# Changing a minibinder against yeast Hsp90 co-chaperone HCH1

The target is the Hsp90 co-chaperone HCH1 from Saccharomyces cerevisiae.

Target sequence: MVVLNPNNWHWVDKNTLPWSKDYLNGKLTSLSTVSSDGKSKIELTQVSSITGDSNVSQRKGKPICYFDLQLSMNVKVTNLDTNKDDEDDDGILADGKLEIPEFMHDESDIPILSQGFDAFDGLVRSEFVPKVVETLLKYQDDLIKEHSKDIQV

Starting binder: QTELERRLLGIRSWAVGMMDEDQARRFGAEFNARADAFLALERRNGGLSDAQSDRIVAEMLAFVRSFMPQLNEEDAQQ

Backbone model:
């Protein structure tokens, strides 16, 4: 009886995983950079997996989130230098993966594992991974802001 | 501190963030008892598989949600 007023629902618990998959896929696949030496392009080409849980709940007008996500991403390093001189060379220098075994709310330390970059692992970790982390660190605030619009304060 | 323990602490932090001090104390007692049993099992086994850990996390999330009707009822009485 008391719980029939949708504008005053005290314990809203919204499953935000579908939104989060779209958000993270959009933000992450937009990431690309040119190496500091100007010779390489580093692109996040695909988010191959997002698994876990993501929710926004509200307590007395204060939205609070829970998330615990695992991400898997494909990253490509391509040669920008003189690739016009070799028609058979597609310019791919590395095609590897970034894995995030745990991305959890209220944590700023996001472990990222890199695989398959060989000689370019150092470049990817020094010049690209920080951009991935910066993007991920914006997710929590954006998640709460987007999903607190429907909750009466 | 193991990965399972960190995940369980994250669940607890989320849950108590929705509670007043008295609710958090009562919830915390029940949550901690369950969590301690699972962590003792992990220690006895020298670890758990990812599937076992995921099932424990899913069970603890379900426990948090099962506590919500009680919280809603208590809030309505105040």
């Amino acid at each position: 009886m008391v719980v029939l007023n949708p504008n005053n629902w005290h314990w809203v618990d919204k499953n935000t995983l579908p939104w989060s998959k779209d958000y993270l896929n959009g933000k992450l696949t937009s990431l690309s950079t040119v190496s500091s030496d100007g010779k390489s392009k580093i692109e996040l080409t695909q988010v191959s997996s997002i698994t876990g849980d993501s929710n926004v709940s509200q307590r007395k007008g204060k939205p609070i989130c829970y998330f615990d996500l695992q991400l898997s991403m494909n990253v490509k390093v391509t040669n920008l230098d003189t690739n016009k001189d070799d028609e058979d060379d597609d310019g791919i220098l590395a095609d590897g993966k970034l894995e995030i075994p745990e991305f959890m709310h209220d944590e700023s330390d996001i472990p990222i594992l890199s695989q398959g970059f060989d000689a370019f692992d150092g470049l990817v970790r020094s010049e690209f991974v920080p951009k991935v982390v910066e993007t991920l660190l914006k997710y929590q605030d954006d998640l709460i802001k987007e999903h607190s619009k429907d909750i009466q304060v | 501190q193991t990965e399972l323990e960190r995940r369980l602490l994250g669940i607890r932090s989320w849950a108590v963030g929705m509670m007043d001090e008295d609710q958090a104390r009562r919830f915390g007692a029940e949550f901690n008892a369950r969590a301690d049993a699972f962590l003792a099992l992990e220690r006895r086994n020298g670890g758990l598989s990812d599937a076992q850990s995921d099932r424990i996390v899913a069970e603890m999330l379900a426990f948090v949600r099962s506590f919500m009707p009680q919280l809603n009822e208590e809030d309505a009485q105040q």

Nothing here comes from experiment: both the structures and the effects on binding are computational predictions.

## Glycine 10 to serine, tryptophan 14 to methionine, methionine 19 to tryptophan, asparagine 72 to tryptophan

This mutant's predicted affinity sinks far below that of the starting binder, our first parent sequence. Originally, Gly10 hydrogen-bonds through its backbone to target His105 and Trp14 rests on target Tyr66, while Met19 and Asn72 only graze the surface. The mutant cannot be placed reliably, so we cannot tell which change does the damage.

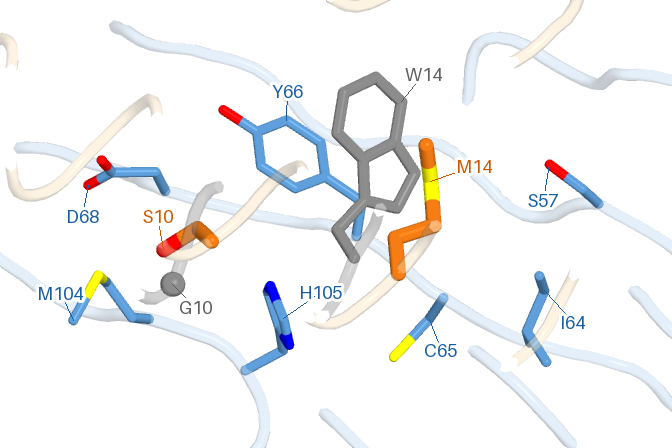
Tryptophan 14 to methionine and glycine 10 to serine, with old side chains gray, new ones orange, and target residues, including Tyr66 and His105, blue. Throughout, dashed lines are the polar contacts of just the one model drawn; the description keeps to bonds found in a majority of the models.

## Arginine 6 to histidine

After arginine 6 to histidine, the binder is expected to show a large loss in affinity. Arg6 forms a salt bridge with target Glu102. Histidine, shorter and mostly neutral, probably cannot replace it, although there is no trustworthy model of the mutant complex to check.

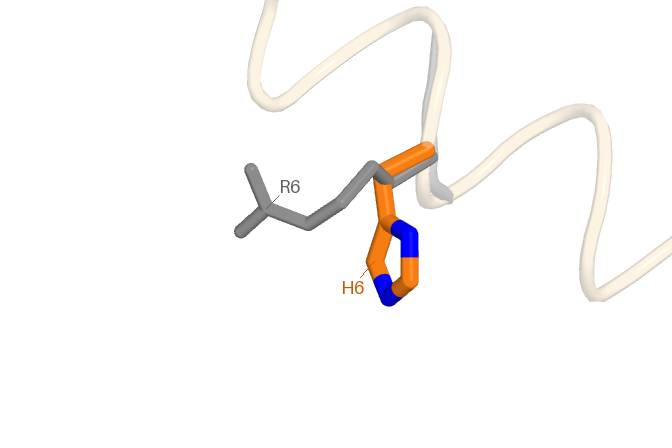
Arginine 6 to histidine, with the old binder superimposed on the new pose and no target residue close enough to draw.

## Glycine 10 to lysine, isoleucine 11 to leucine, arginine 34 to methionine, leucine 61 to lysine

Following these changes, the complex is predicted to be less stable. Ile11 and Leu61 both lie against target Tyr66 in the parent sequence, whereas Arg34 has no steady partner. Lysine might be unwelcome against that ring or beside target His105, but the mutant's placement is too uncertain to say.

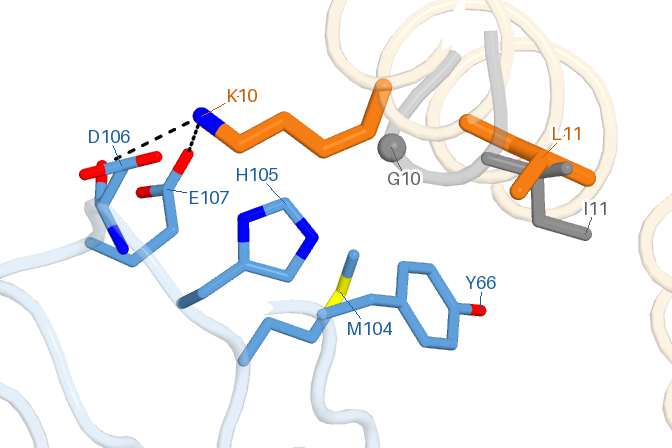
Glycine 10 to lysine and isoleucine 11 to leucine, with target Tyr66, Met104 and His105.

## Methionine 18 to glutamate

On this prediction, methionine 18 to glutamate would make binding much weaker. Met18 nestles against target Trp11 and Ile64, and its backbone hydrogen-bonds to target Arg59. No dependable arrangement emerges for glutamate, plausibly because burying a carboxylate on this hydrophobic patch is costly.

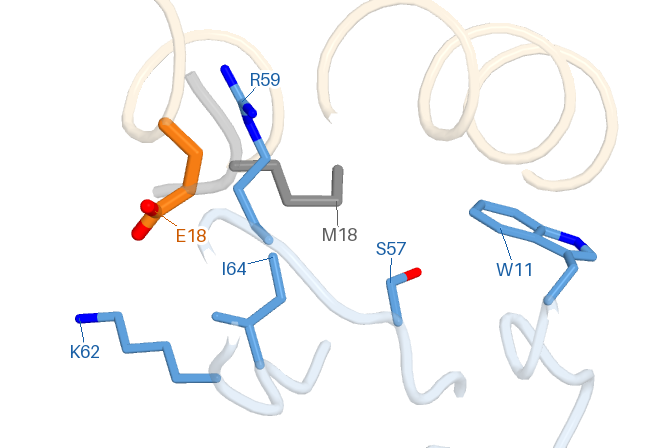
Methionine 18 to glutamate, with target Trp11, Arg59 and Ile64.

## Isoleucine 11 to phenylalanine

The isoleucine 11 to phenylalanine mutant's computed affinity falls far below that of the parent sequence. Ile11 sits on target Tyr66, and hydrophobicity alone is apparently not enough there. The larger ring may not fit, though the new complex is too poorly defined to show a clash.

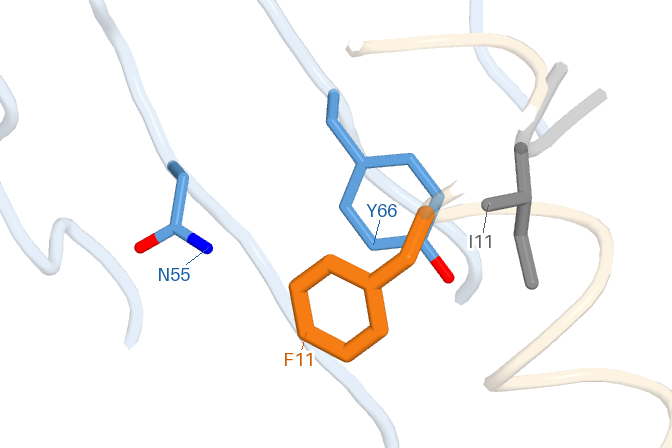
Isoleucine 11 to phenylalanine, with target Asn55 and Tyr66.

## Glutamate 3 to alanine, aspartate 20 to tyrosine, leucine 61 to valine, aspartate 75 to glutamine

After these changes, the binder is expected to show about the same affinity. Ala3 removes a negative charge near target Glu102, and Val61 still meets target Tyr66. Tyr20 picks up target Arg59 and Lys60, and Gln75 reaches target Trp9. The added contacts bring no net benefit, so the starting binder remains the parent sequence.

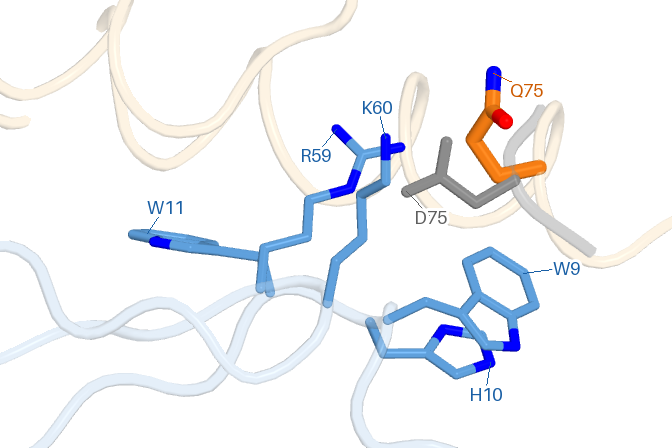
Aspartate 75 to glutamine, with target Trp9, Trp11 and Lys60.

## Glutamate 3 to glutamine

Following glutamate 3 to glutamine, the modelled complex is much more stable. Glu3 puts a carboxylate close to that of target Glu102; glutamine, similar in size but neutral, hydrogen-bonds to it instead. Trading repulsion for attraction probably explains the gain. Alanine also removes the charge, but it scarcely reaches Glu102, and its companion changes could mask a benefit. Gln3 joins the parent sequence.

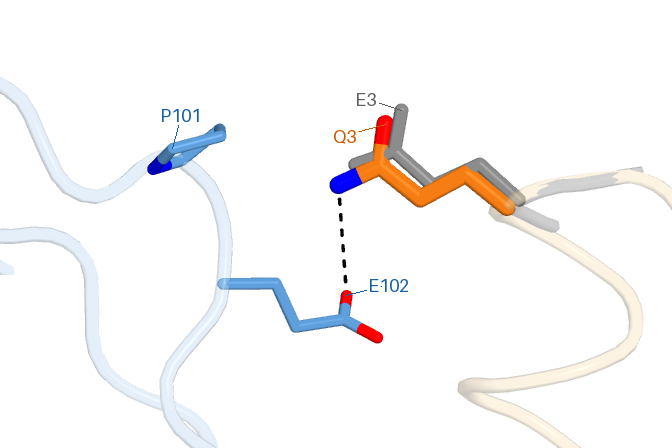
Glutamate 3 to glutamine, with target Pro101 and Glu102.

## Glutamine 23 to glutamate

By this prediction, glutamine 23 to glutamate would strengthen binding. Gln23, on the second helix, only brushes target Arg59 and Lys60. Glutamate forms a salt bridge with Arg59, so an acid seems to suit this basic loop region. Binder Leu71 also settles against Arg59, while Asp75 loses its packing against Lys60. Glu23 is carried forward.

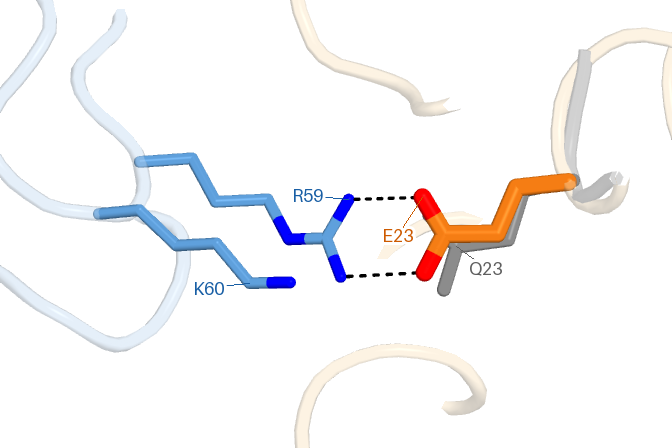
Glutamine 23 to glutamate, with target Arg59 and Lys60.

## Arginine 6 to asparagine, methionine 18 to lysine, glutamate 23 to glutamine, leucine 71 to glutamine

This mutant's predicted affinity drops far below that of the parent sequence. Met18, Glu23 and Leu71 all engage target Arg59, while Arg6 makes only glancing contacts in this parent model. Charge at position 18 is again a suspect, but with four changes and no credible pose, the cause stays open.

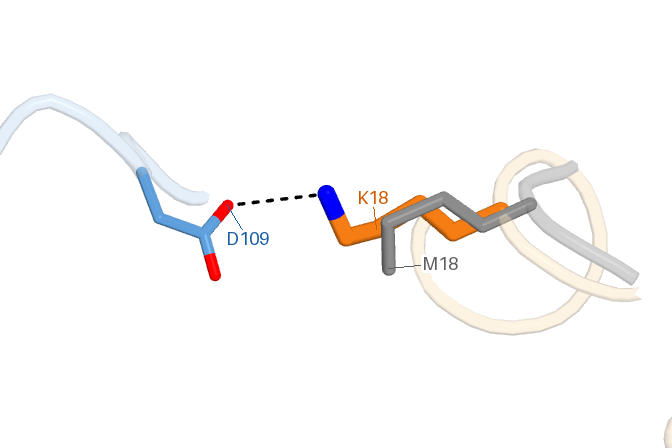
Methionine 18 to lysine, with the old binder superimposed on the new pose and target Asp109 drawn.

## Threonine 2 to serine

After threonine 2 to serine, the binder is expected to roughly match the parent sequence in affinity. Neither side chain holds a contact with the target from this N-terminal loop. A few contacts shift elsewhere, and the change is not kept.

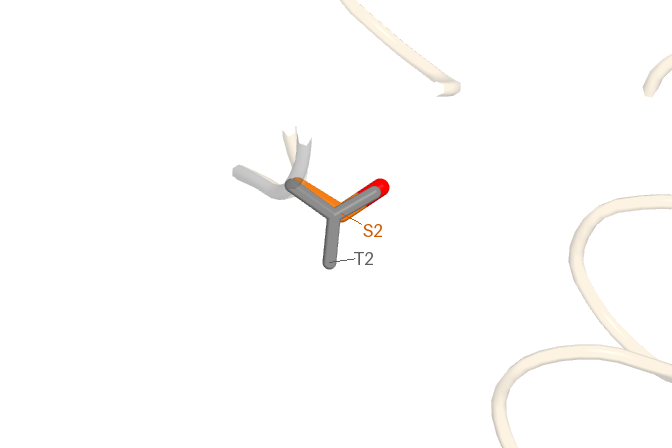
Threonine 2 to serine, with no target residue near enough to show.

## Glycine 28 to leucine, leucine 41 to glutamate, asparagine 45 to leucine, isoleucine 56 to valine

Following these changes, the computed complex is less stable. None of the four positions steadily touches the target before or after, and binder Glu23 and Asp75 actually gain contacts. The interface does not explain the loss; a disturbance of the binder's own helices is one possibility.

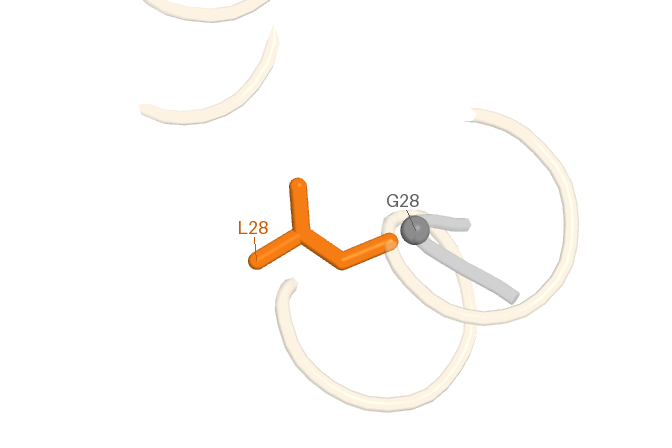
Glycine 28 to leucine, with no target residue within drawing range.

## Glycine 17 to alanine, arginine 55 to alanine, serine 66 to alanine, proline 69 to glutamine

On this prediction, these changes together would make binding stronger, and all four enter the parent sequence. Ala17 gives up glycine's backbone hydrogen bond to target Lys62, Gln69 lies on target Trp11 as proline does, and positions 55 and 66 have no steady partners. Binder Gln3 now leans on target Glu102 and moves its hydrogen bond to the backbone of target Pro101.

These exchanges offer no clear explanation. Alanine and glutamine suit helices better than glycine and proline, so the binder may be better preorganized, but no single change can take the credit.

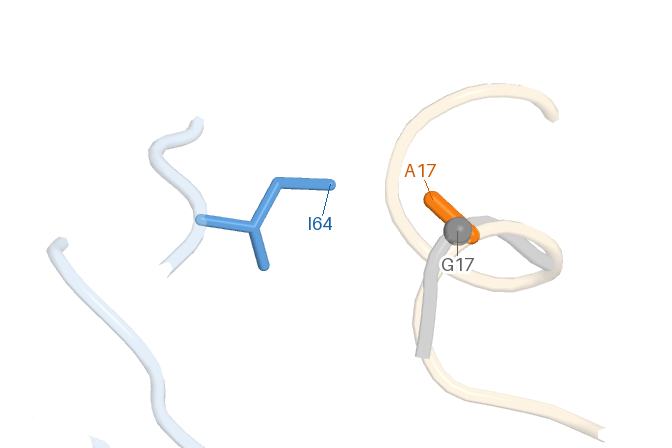
Glycine 17 to alanine, with target Ile64.

## Tryptophan 14 to histidine

The tryptophan 14 to histidine mutant's predicted affinity stays about level. Histidine keeps the contacts with target Ile64 and Tyr66 and adds a hydrogen bond to the backbone of target Cys65. Binder Arg65, however, lets go of target Asp13 and Asn55, perhaps cancelling any benefit. Trp14 stays.

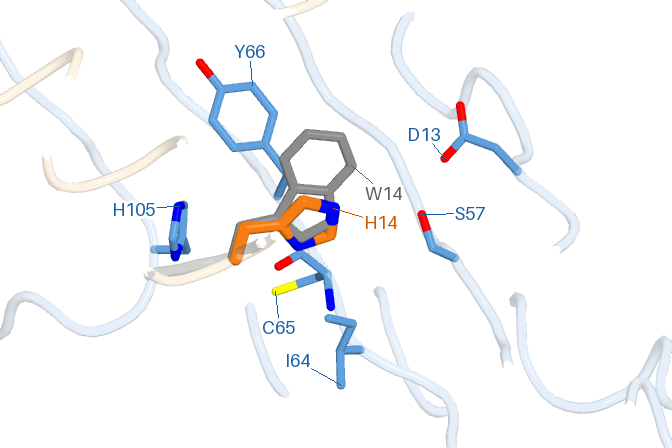
Tryptophan 14 to histidine, with target Ile64, Cys65 and Tyr66.

## Glutamine 3 to arginine, aspartate 50 to serine, aspartate 54 to asparagine, alanine 62 to serine

After these changes, the binder is expected to bind about as well as the parent sequence, which is retained. Arg3 repeats glutamine's contacts with target Pro101 and Glu102 without forming a salt bridge, and the other three positions lie off the interface. Once the acid at position 3 is gone, positive charge seems to add little.

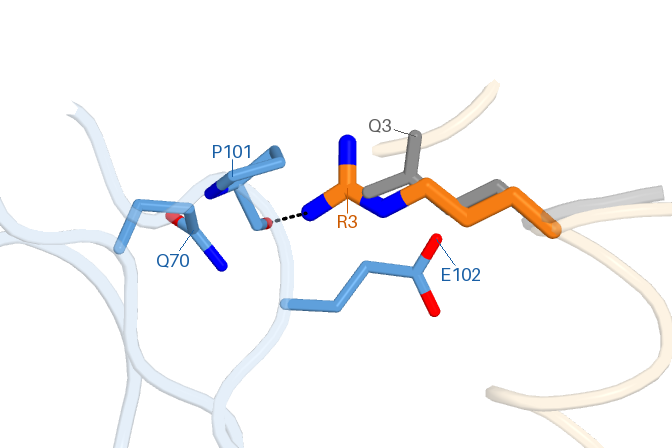
Glutamine 3 to arginine, with target Gln70, Pro101 and Glu102.

## Glycine 10 to asparagine

Following glycine 10 to asparagine, the modelled complex is about equally stable. Where glycine offers only a backbone hydrogen bond to target His105, asparagine lies against target Met104 and His105 and hydrogen-bonds to both His105 and the backbone of target Phe67. There is room for a side chain, then, but desolvating the amide may offset the new bonds. Gly10 remains.

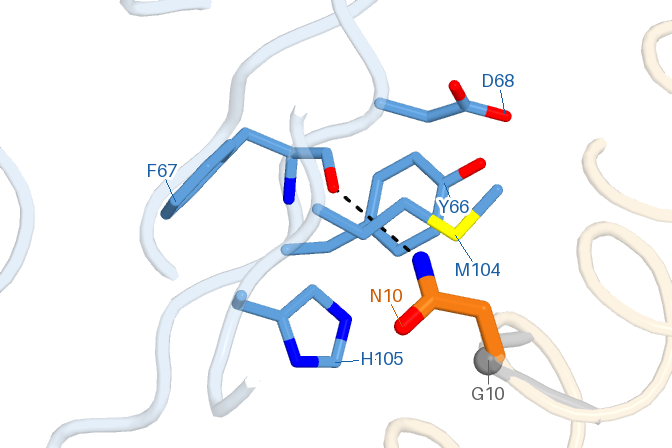
Glycine 10 to asparagine, with target Phe67, Met104 and His105.

## Glycine 28 to leucine

By this prediction, glycine 28 to leucine alone would leave binding much the same, and it is not adopted. Neither residue engages the target, though binder Gln3 and Met18 lose contacts elsewhere. The earlier loss with Leu28 may therefore owe more to its companion changes, although the parent sequence now differs.

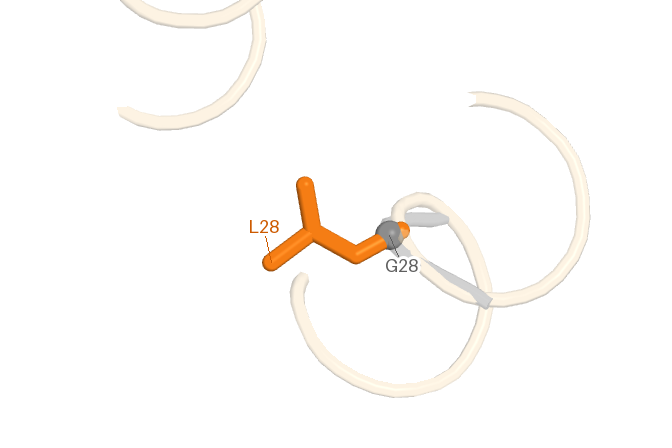
Glycine 28 to leucine, with no target residue close enough to appear.

## The final design and what HCH1 wants

The best design has Gln3, Ala17, Glu23, Ala55, Ala66 and Gln69, and is predicted to bind far more strongly than the starting binder.

Final sequence: QTQLERRLLGIRSWAVAMMDEDEARRFGAEFNARADAFLALERRNGGLSDAQSDAIVAEMLAFVRAFMQQLNEEDAQQ

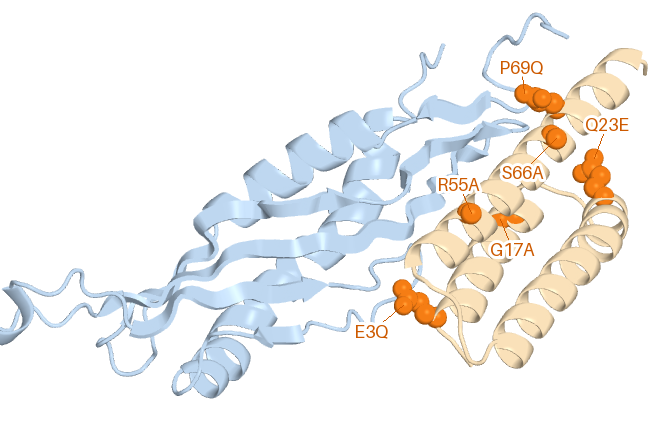
The final complex, with the target pale blue, the binder pale orange and side chains that differ from the start as orange spheres.

The predictions favor a hydrophobic center, with binder Ile11, Trp14 and Leu61 around target Tyr66, Met18 against target Trp11 and Ile64, and Met68 also on Trp11. Histidine at binder position 14 and asparagine at 10 are tolerated without improving matters.

Around that center, they favor a neutral amide at position 3 and arginine at 6 facing target Glu102, and glutamate at 23 facing target Arg59. Binder Arg7 and Arg65 pair with target Asp68 and Asp13, respectively, though neither is varied here. Helix-favoring residues may help as a group.

The predictions argue against an acid beside target Glu102, histidine in place of Arg6, a bulky phenylalanine at binder position 11, and charge, most clearly glutamate, in place of Met18.